# Mutating a minibinder against a carbamoyl-phosphate synthetase domain

The target is the oligomerization domain of the carbamoyl-phosphate synthetase large chain from Rhodobacterales.

Target sequence: MARSRLDRDLDRALLDQDQRRRVEETLGDMPRDALSALVGYGLHDSDIARYHGLPRQLVTELRELWQIPPNP

Starting binder: SRKFRRFRRFVRRLNRRQRRFVRRNLLQAILVAAAVDAGESVDDAVESAALFFSSPRRRRRFVREFRRNLKRPFRRFRREVLND

Predicted complex (target, then binder):
């Protein structure tokens, strides 16, 4: 069976099982869309990390993976 | 940012029960605020934000509790956003 686009993306980011679970718990089943909305509302990577309990480097890697431009 | 600072000021004006609800559902509350900023009604924004829950039961509970506790404050927030 073909793996999902999300699974392939997370493999490329080298997320382990615990990190994937945390992303799902905090950003839900559509984490690219959730992250894009948070950035679009004006949160910096540090805001997202602080308020959603994710490591900042992980937030940055996912944002770059999904080509979401950062806030100025 | 300006949008997020406005959202934080709005949250500070809520009562303790409402703030606790926002903190427990922070992603969804920000998604509602973002949809309102994009011009959606509060009712539509709540339904859109609820789709980020994986279970239908959590979705229905979120919508019900949001409408009970936050609908009027978020309608006021929307008026403030539209006047900016």
């Amino acid at each position: 069976m073909a793996r999902s686009r999300l699974d392939r993306d997370l493999d490329r980011a080298l997320l382990d099982q615990d990190q994937r679970r945390r992303v799902e718990e905090t950003l839900g089943d559509m984490p690219r869309d959730a992250l894009s909305a948070l950035v679009g509302y004006g949160l910096h990577d540090s805001d997202i990390a602080r308020y959603h309990g994710l490591p900042r480097q992980l937030v940055t890697e996912l944002r770059e993976l999904w080509q979401i431009p950062p806030n100025p | 940012s300006r949008k997020f600072r406005r959202f934080r000021r709005f949250v500070r004006r809520l009562n303790r029960r409402q703030r606790r609800f926002v903190r427990r559902n922070l992603l969804q509350a920000i998604l509602v605020a973002a949809a309102v900023d994009a011009g959606e009604s509060v009712d539509d924004a709540v339904e859109s934000a609820a789709l980020f829950f994986s279970s239908p039961r959590r979705r229905r509970r979120f919508v019900r509790e949001f409408r009970r506790n936050l609908k009027r404050p978020f309608r006021r927030f929307r008026r403030e956003v539209l006047n900016d």

Every structure and binding effect described here is computed rather than measured.

## Round 1: Ala34→Val

Ala34, on the binder's third helix, rests against target Tyr41. What Ala34→Val produces is essentially unaltered predicted binding. Valine meets the same ring and finds no new partner, so its extra bulk seems merely tolerated. The starting design remains the parent sequence.

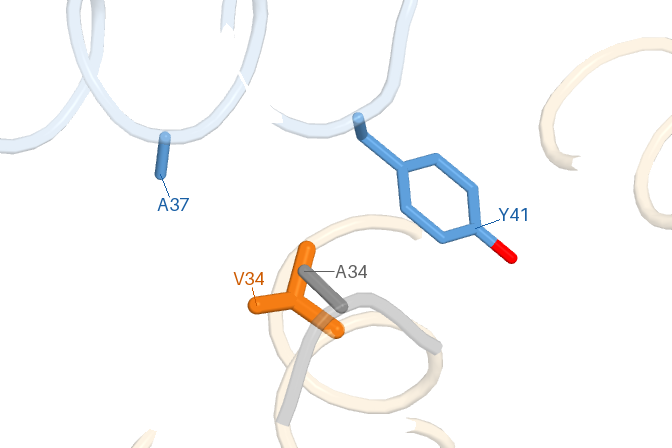
Ala34→Val, with the old side chain gray, the new one orange, and target Ala37 and Tyr41 blue. Dashes in these pictures mark polar contacts in a single prediction; a bond that most other predictions lack is treated as absent in the text.

## Round 2: Ser54→Ala

Ser54, in a binder loop, only grazes target Asp29. Once alanine is in the sequence, affinity is predicted to be about the same. Ala54 contacts Asp29 and hydrogen-bonds to it through the backbone, but this brings no evident benefit, and serine stays.

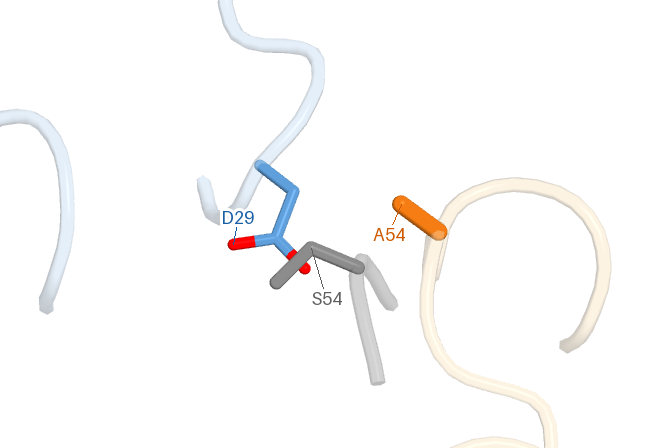
Ser54→Ala beside target Asp29, with the old binder laid onto the new pose.

## Round 3: Ala34→Gln/Phe52→Ile

Binder Ala34 touches target Tyr41, while Phe52, on helix 4, covers target Met30, Asp33 and Ala34. Predicted affinity is diminished relative to the parent sequence, and both mutations are dropped. The binder cannot be placed reliably, so contacts offer no explanation, and either change could be responsible.

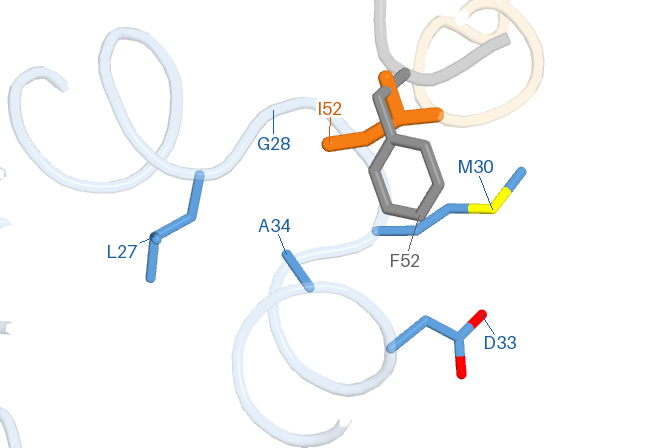
Phe52→Ile among target Leu27, Met30, Asp33 and Ala34.

## Round 4: Phe4→Arg/Arg8→Ile

On binder helix 1, Phe4 lies against target Tyr41, Leu43, Asp47 and Tyr51, and Arg8 just brushes Tyr51. The pair produces weaker predicted binding and is discarded. Again there is no trustworthy model of the complex. Losing a well-packed ring may contribute, but the two mutations cannot be separated here.

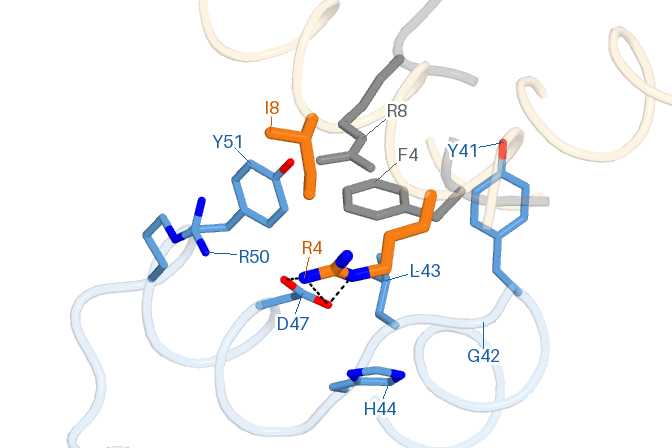
Phe4→Arg/Arg8→Ile near target Tyr41, Leu43, Asp47, Arg50 and Tyr51.

## Round 5: Phe52→Trp

Binder Phe52 sits over target Met30, Asp33 and Ala34. With tryptophan in its place, computed affinity is effectively unchanged. The indole covers the same residues, suggesting that this patch accepts a larger aromatic without rewarding it. Phenylalanine stays.

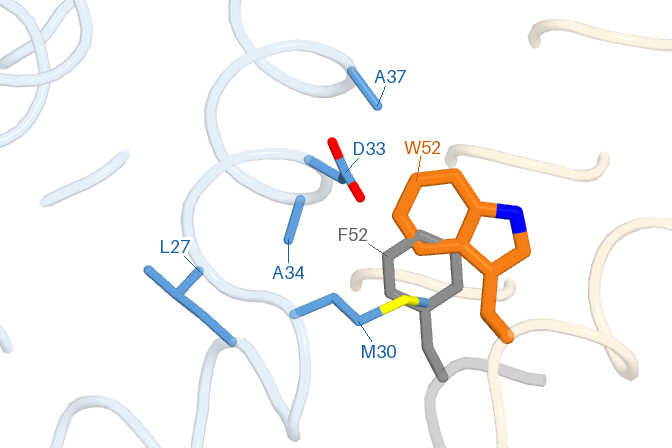
Phe52→Trp with target Met30, Asp33, Ala34 and Ala37.

## Round 6: Lys3→Ala

Lys3, on binder helix 1, leans on target Tyr41. The alanine variant roughly retains the predicted affinity of the parent sequence and is not adopted. Ala3 still touches Tyr41 and makes a backbone hydrogen bond to it, while binder Ser54 gains hydrogen bonds to target Asp29. The long lysine side chain appears dispensable.

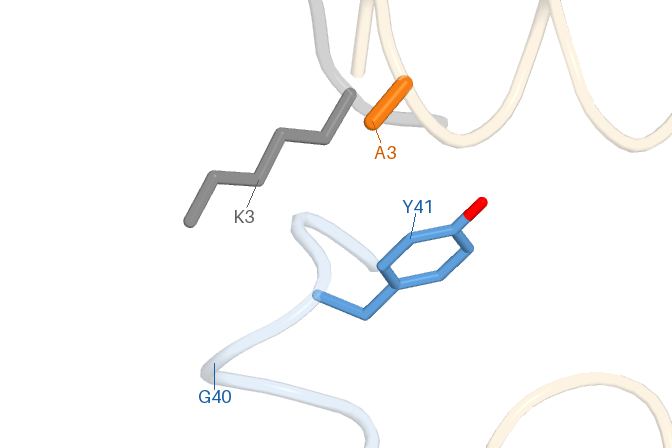
Lys3→Ala beside target Gly40 and Tyr41.

## Round 7: Lys3→Val/Phe4→Arg

Both binder residues touch target Tyr41, and Phe4 also reaches Leu43, Asp47 and Tyr51. Together the mutations leave modelled binding much as it was, and neither is kept.

Val3 now meets target Leu43. Arg4 keeps contact with target Tyr51 and forms a salt bridge with Asp47, though close to the like-charged Arg50. Binder Phe7 moves from Tyr41 to Tyr51, and Ser1 leaves target Gly42. Arginine can therefore be accommodated at position 4, perhaps because new interactions offset those lost.

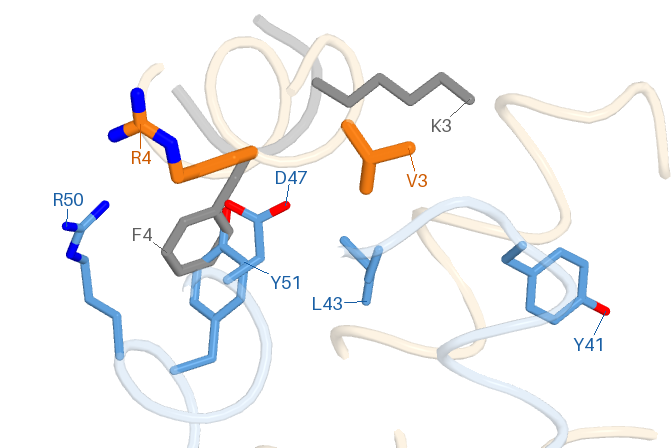
Lys3→Val/Phe4→Arg near target Tyr41, Leu43, Asp47, Arg50 and Tyr51, with the old binder laid onto the new pose.

## Round 8: Phe7→Trp/Ile30→Met

Phe7, on binder helix 1, touches target Tyr41, and Ile30, on helix 3, sits against target Leu38, Tyr41 and Leu43. Once both mutations are in, predicted affinity is higher, and this becomes the parent sequence.

Trp7 spans target Tyr41 and Tyr51, hydrogen-bonding to the latter. Met30 keeps the isoleucine's partners and extends to Tyr51 and His52. Elsewhere, binder Asp37 meets Tyr41 and Ser54 hydrogen-bonds to target Asp29. The larger ring and longer, flexible chain plausibly fill the space around the tyrosines better, though neither can be credited alone.

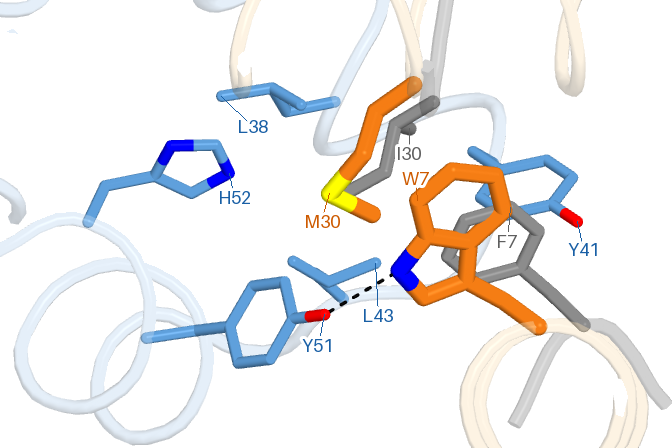
Phe7→Trp/Ile30→Met with target Leu38, Tyr41, Leu43, Tyr51 and His52.

## Round 9: Ser54→Lys

Binder Ser54 now touches and hydrogen-bonds to target Asp29. With lysine, computed affinity improves over the parent sequence, and the mutation is carried forward.

Lys54 bonds to Asp29 through its backbone and also reaches target Met30, which binder Phe52 relinquishes. Alanine made such a backbone bond without benefit in an earlier background, so the gain probably reflects lysine's length, or its positive charge near an acidic residue.

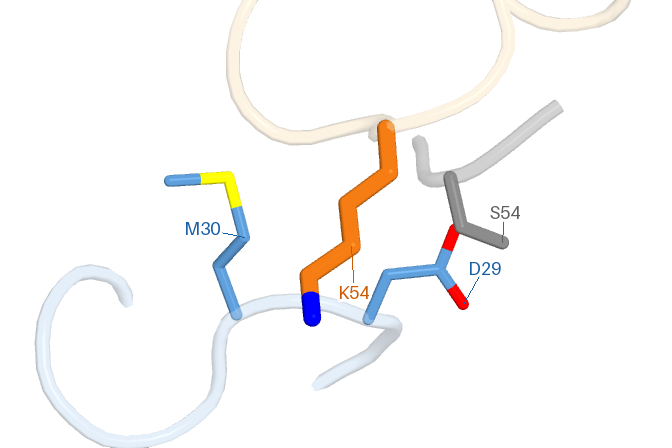
Ser54→Lys beside target Asp29 and Met30, with the old binder laid onto the new pose.

## Round 10: Ala33→Lys

Ala33, on binder helix 3, lies against target Tyr41. This mutation produces far weaker predicted binding and is rejected. Lys33 finds no stable partner, and binder Ser1 and Lys3 lose their hydrogen bonds to target Gly42 and Tyr41. A long, charged side chain probably cannot fit where the methyl group sat.

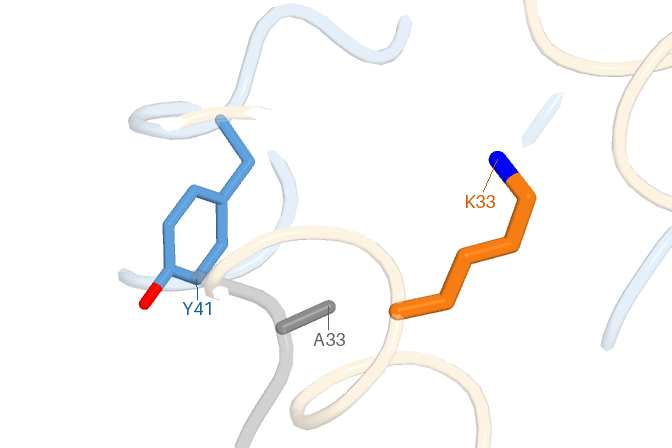
Ala33→Lys beside target Tyr41.

## Round 11: Leu26→Pro

Leu26, on binder helix 3, contacts target Tyr51 and His52. Once proline is in the sequence, affinity is expected to be higher, and Pro26 joins the parent sequence.

Proline rests on Tyr51 and makes a backbone hydrogen bond to it. Binder Ser1 gains contact with target His44 and hydrogen bonds to Asp47, although Trp7 and the Lys3 backbone lose their bonds to the target tyrosines. Proline often suits the start of a helix, and here it may help the binder settle differently.

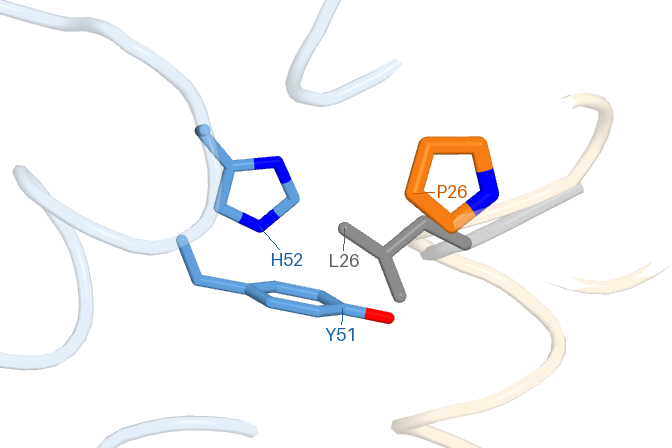
Leu26→Pro beside target Tyr51 and His52.

## Round 12: Leu27→Met/Ser55→Arg

Leu27, on binder helix 3, nestles among target Leu27, Ala34, Leu38 and His52, whereas loop residue Ser55 has no consistent partner. Predicted affinity falls far below that of the parent sequence, and both mutations are dropped.

Met27 loses both target leucines, and Arg55 makes no lasting contact. Binder Arg58 also loses its salt bridge to target Asp29, and Ser1 leaves target His44. Poorer hydrophobic fit, a disturbed loop, or both could be responsible.

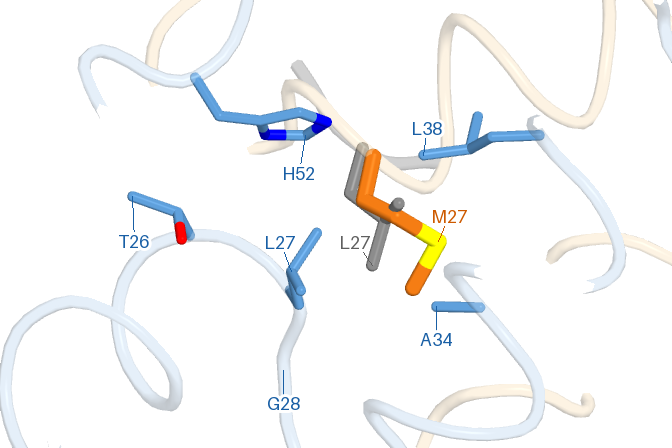
Leu27→Met among target Leu27, Ala34, Leu38 and His52.

## Round 13: Ser1→Ala/Phe52→Ala

At the binder's N-terminus, Ser1 hydrogen-bonds to target Gly42 and Asp47 and touches His44. Binder Phe52 now covers target Asp33, Ala34 and Ala37. Trimming both produces much weaker modelled binding, so the parent sequence stands.

Ala1 has only a backbone bond to Gly42, and Ala52 merely skims target Gly28 and Asp29. Removing a polar anchor and an aromatic one together probably explains the drop, though their shares are unknown.

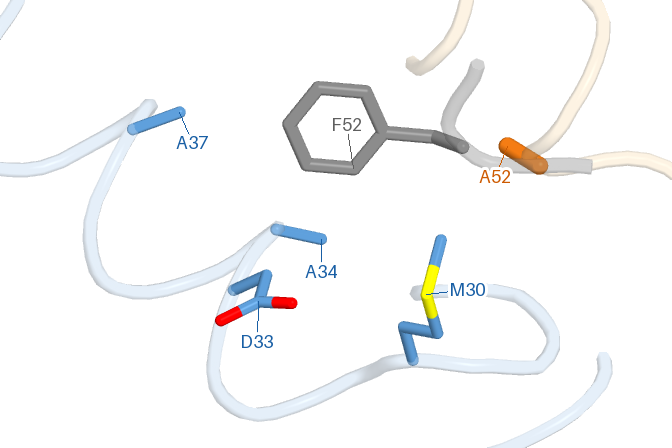
Phe52→Ala with target Met30, Asp33, Ala34 and Ala37.

## Round 14: Phe53→Leu

Phe53, in the binder loop, makes only glancing contact with target Asp29. With leucine there, predicted affinity is about the same, and phenylalanine stays. Leu53 has no persistent partner, and binder Lys54 loses its backbone bond to Asp29, again suggesting that this bond matters little.

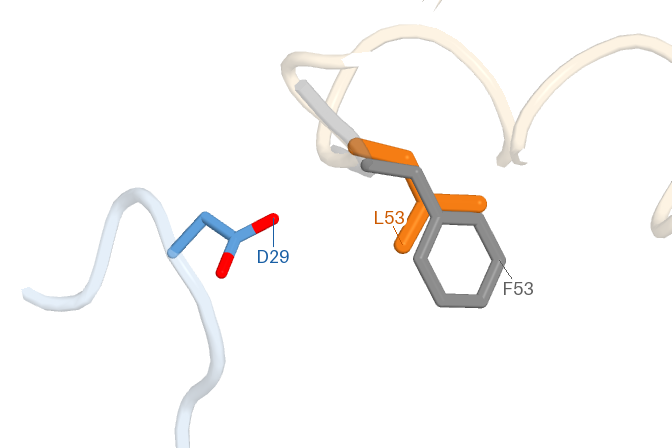
Phe53→Leu near target Asp29.

## Round 15: Phe4→Leu/Met30→Glu

Binder Phe4 now lies against target Leu43, Asp47, Arg50 and Tyr51, and binder Met30 against Leu38, Tyr41, Leu43 and Tyr51. Computed affinity is greatly diminished, and neither mutation is kept.

Both positions lose Leu43, Leu4 also loses Arg50, and binder Pro26 separates from Tyr51. Glu30 does hydrogen-bond to target His52, but a carboxylate among hydrophobic residues is likely costly. The smaller side chain at position 4 may add to the loss.

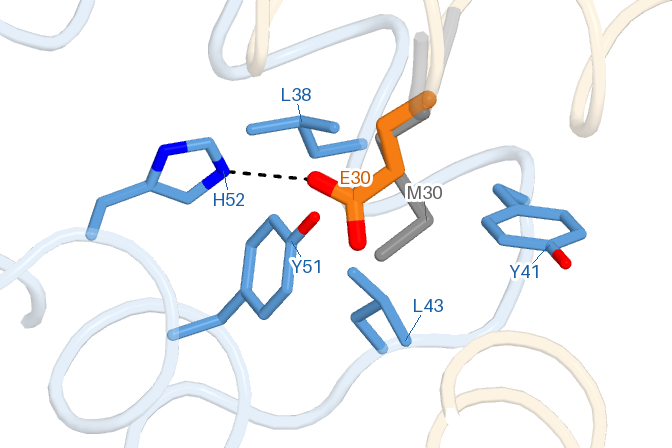
Met30→Glu among target Leu38, Tyr41, Leu43, Tyr51 and His52.

## Round 16: Met30→Thr

Here binder Met30, which bridges target Leu38, Tyr41, Leu43 and Tyr51, changes alone. Threonine produces far weaker predicted binding, and methionine stays.

Thr30 reaches only Leu38 and Tyr41, and binder Ser1, Lys3 and Phe4 also lose interactions. Taken with isoleucine and glutamate, this suggests that the position needs both reach and hydrophobicity.

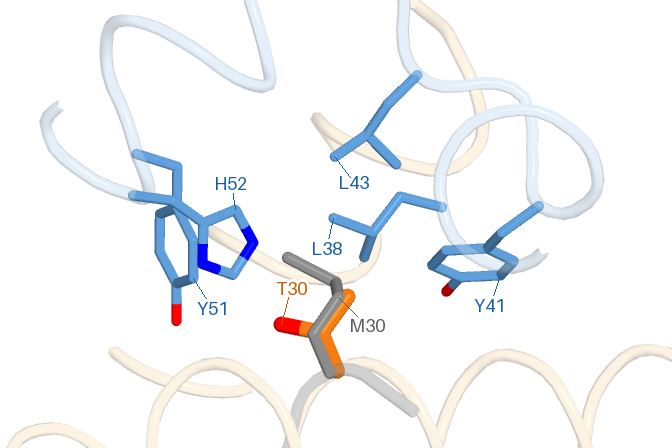
Met30→Thr among target Leu38, Tyr41, Leu43, Tyr51 and His52.

## The resulting design: Phe7→Trp/Leu26→Pro/Ile30→Met/Ser54→Lys

The best design is the one from round 11. It has a confidently modelled interface and is predicted to bind far better than the starting binder.

Final sequence: SRKFRRWRRFVRRLNRRQRRFVRRNPLQAMLVAAAVDAGESVDDAVESAALFFKSPRRRRRFVREFRRNLKRPFRRFRREVLND

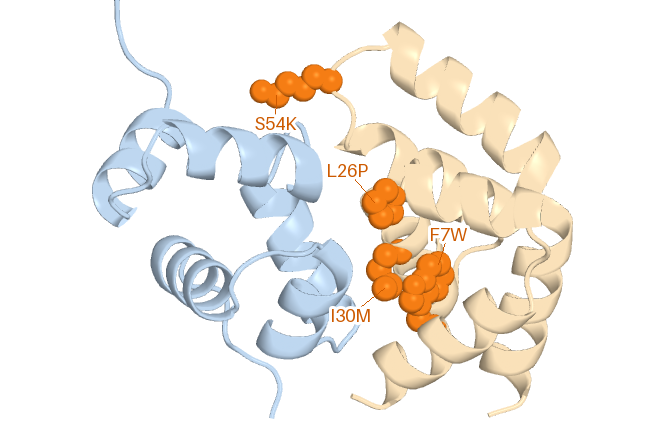
The final complex, with the target pale blue, the binder pale orange, and side chains that differ from the start as orange spheres.

## What this target wants

The predictions favor hydrophobic coverage of target Leu38, Tyr41, Leu43 and Tyr51. On the binder, that means a long nonpolar side chain at position 30, with methionine alongside Trp7 the best combination tried, plus proline at 26 and a small residue at 33. Phe4 serves this patch too, although arginine is tolerated there together with Val3.

On the neighboring surface around target Ala34, the models favor keeping binder Leu27 and an aromatic at 52, though the losses at both positions come from paired mutations. At the edges they favor polar partners: binder Ser1 for target Gly42 and Asp47, and Lys54 and Arg58 near target Asp29.

The predictions argue against lysine at binder position 33, a short polar residue or probably an acidic one at 30, and stripping Ser1 and Phe52 together. Extra bulk that reaches no new partner, as with Val34 or Trp52, brings no computed gain.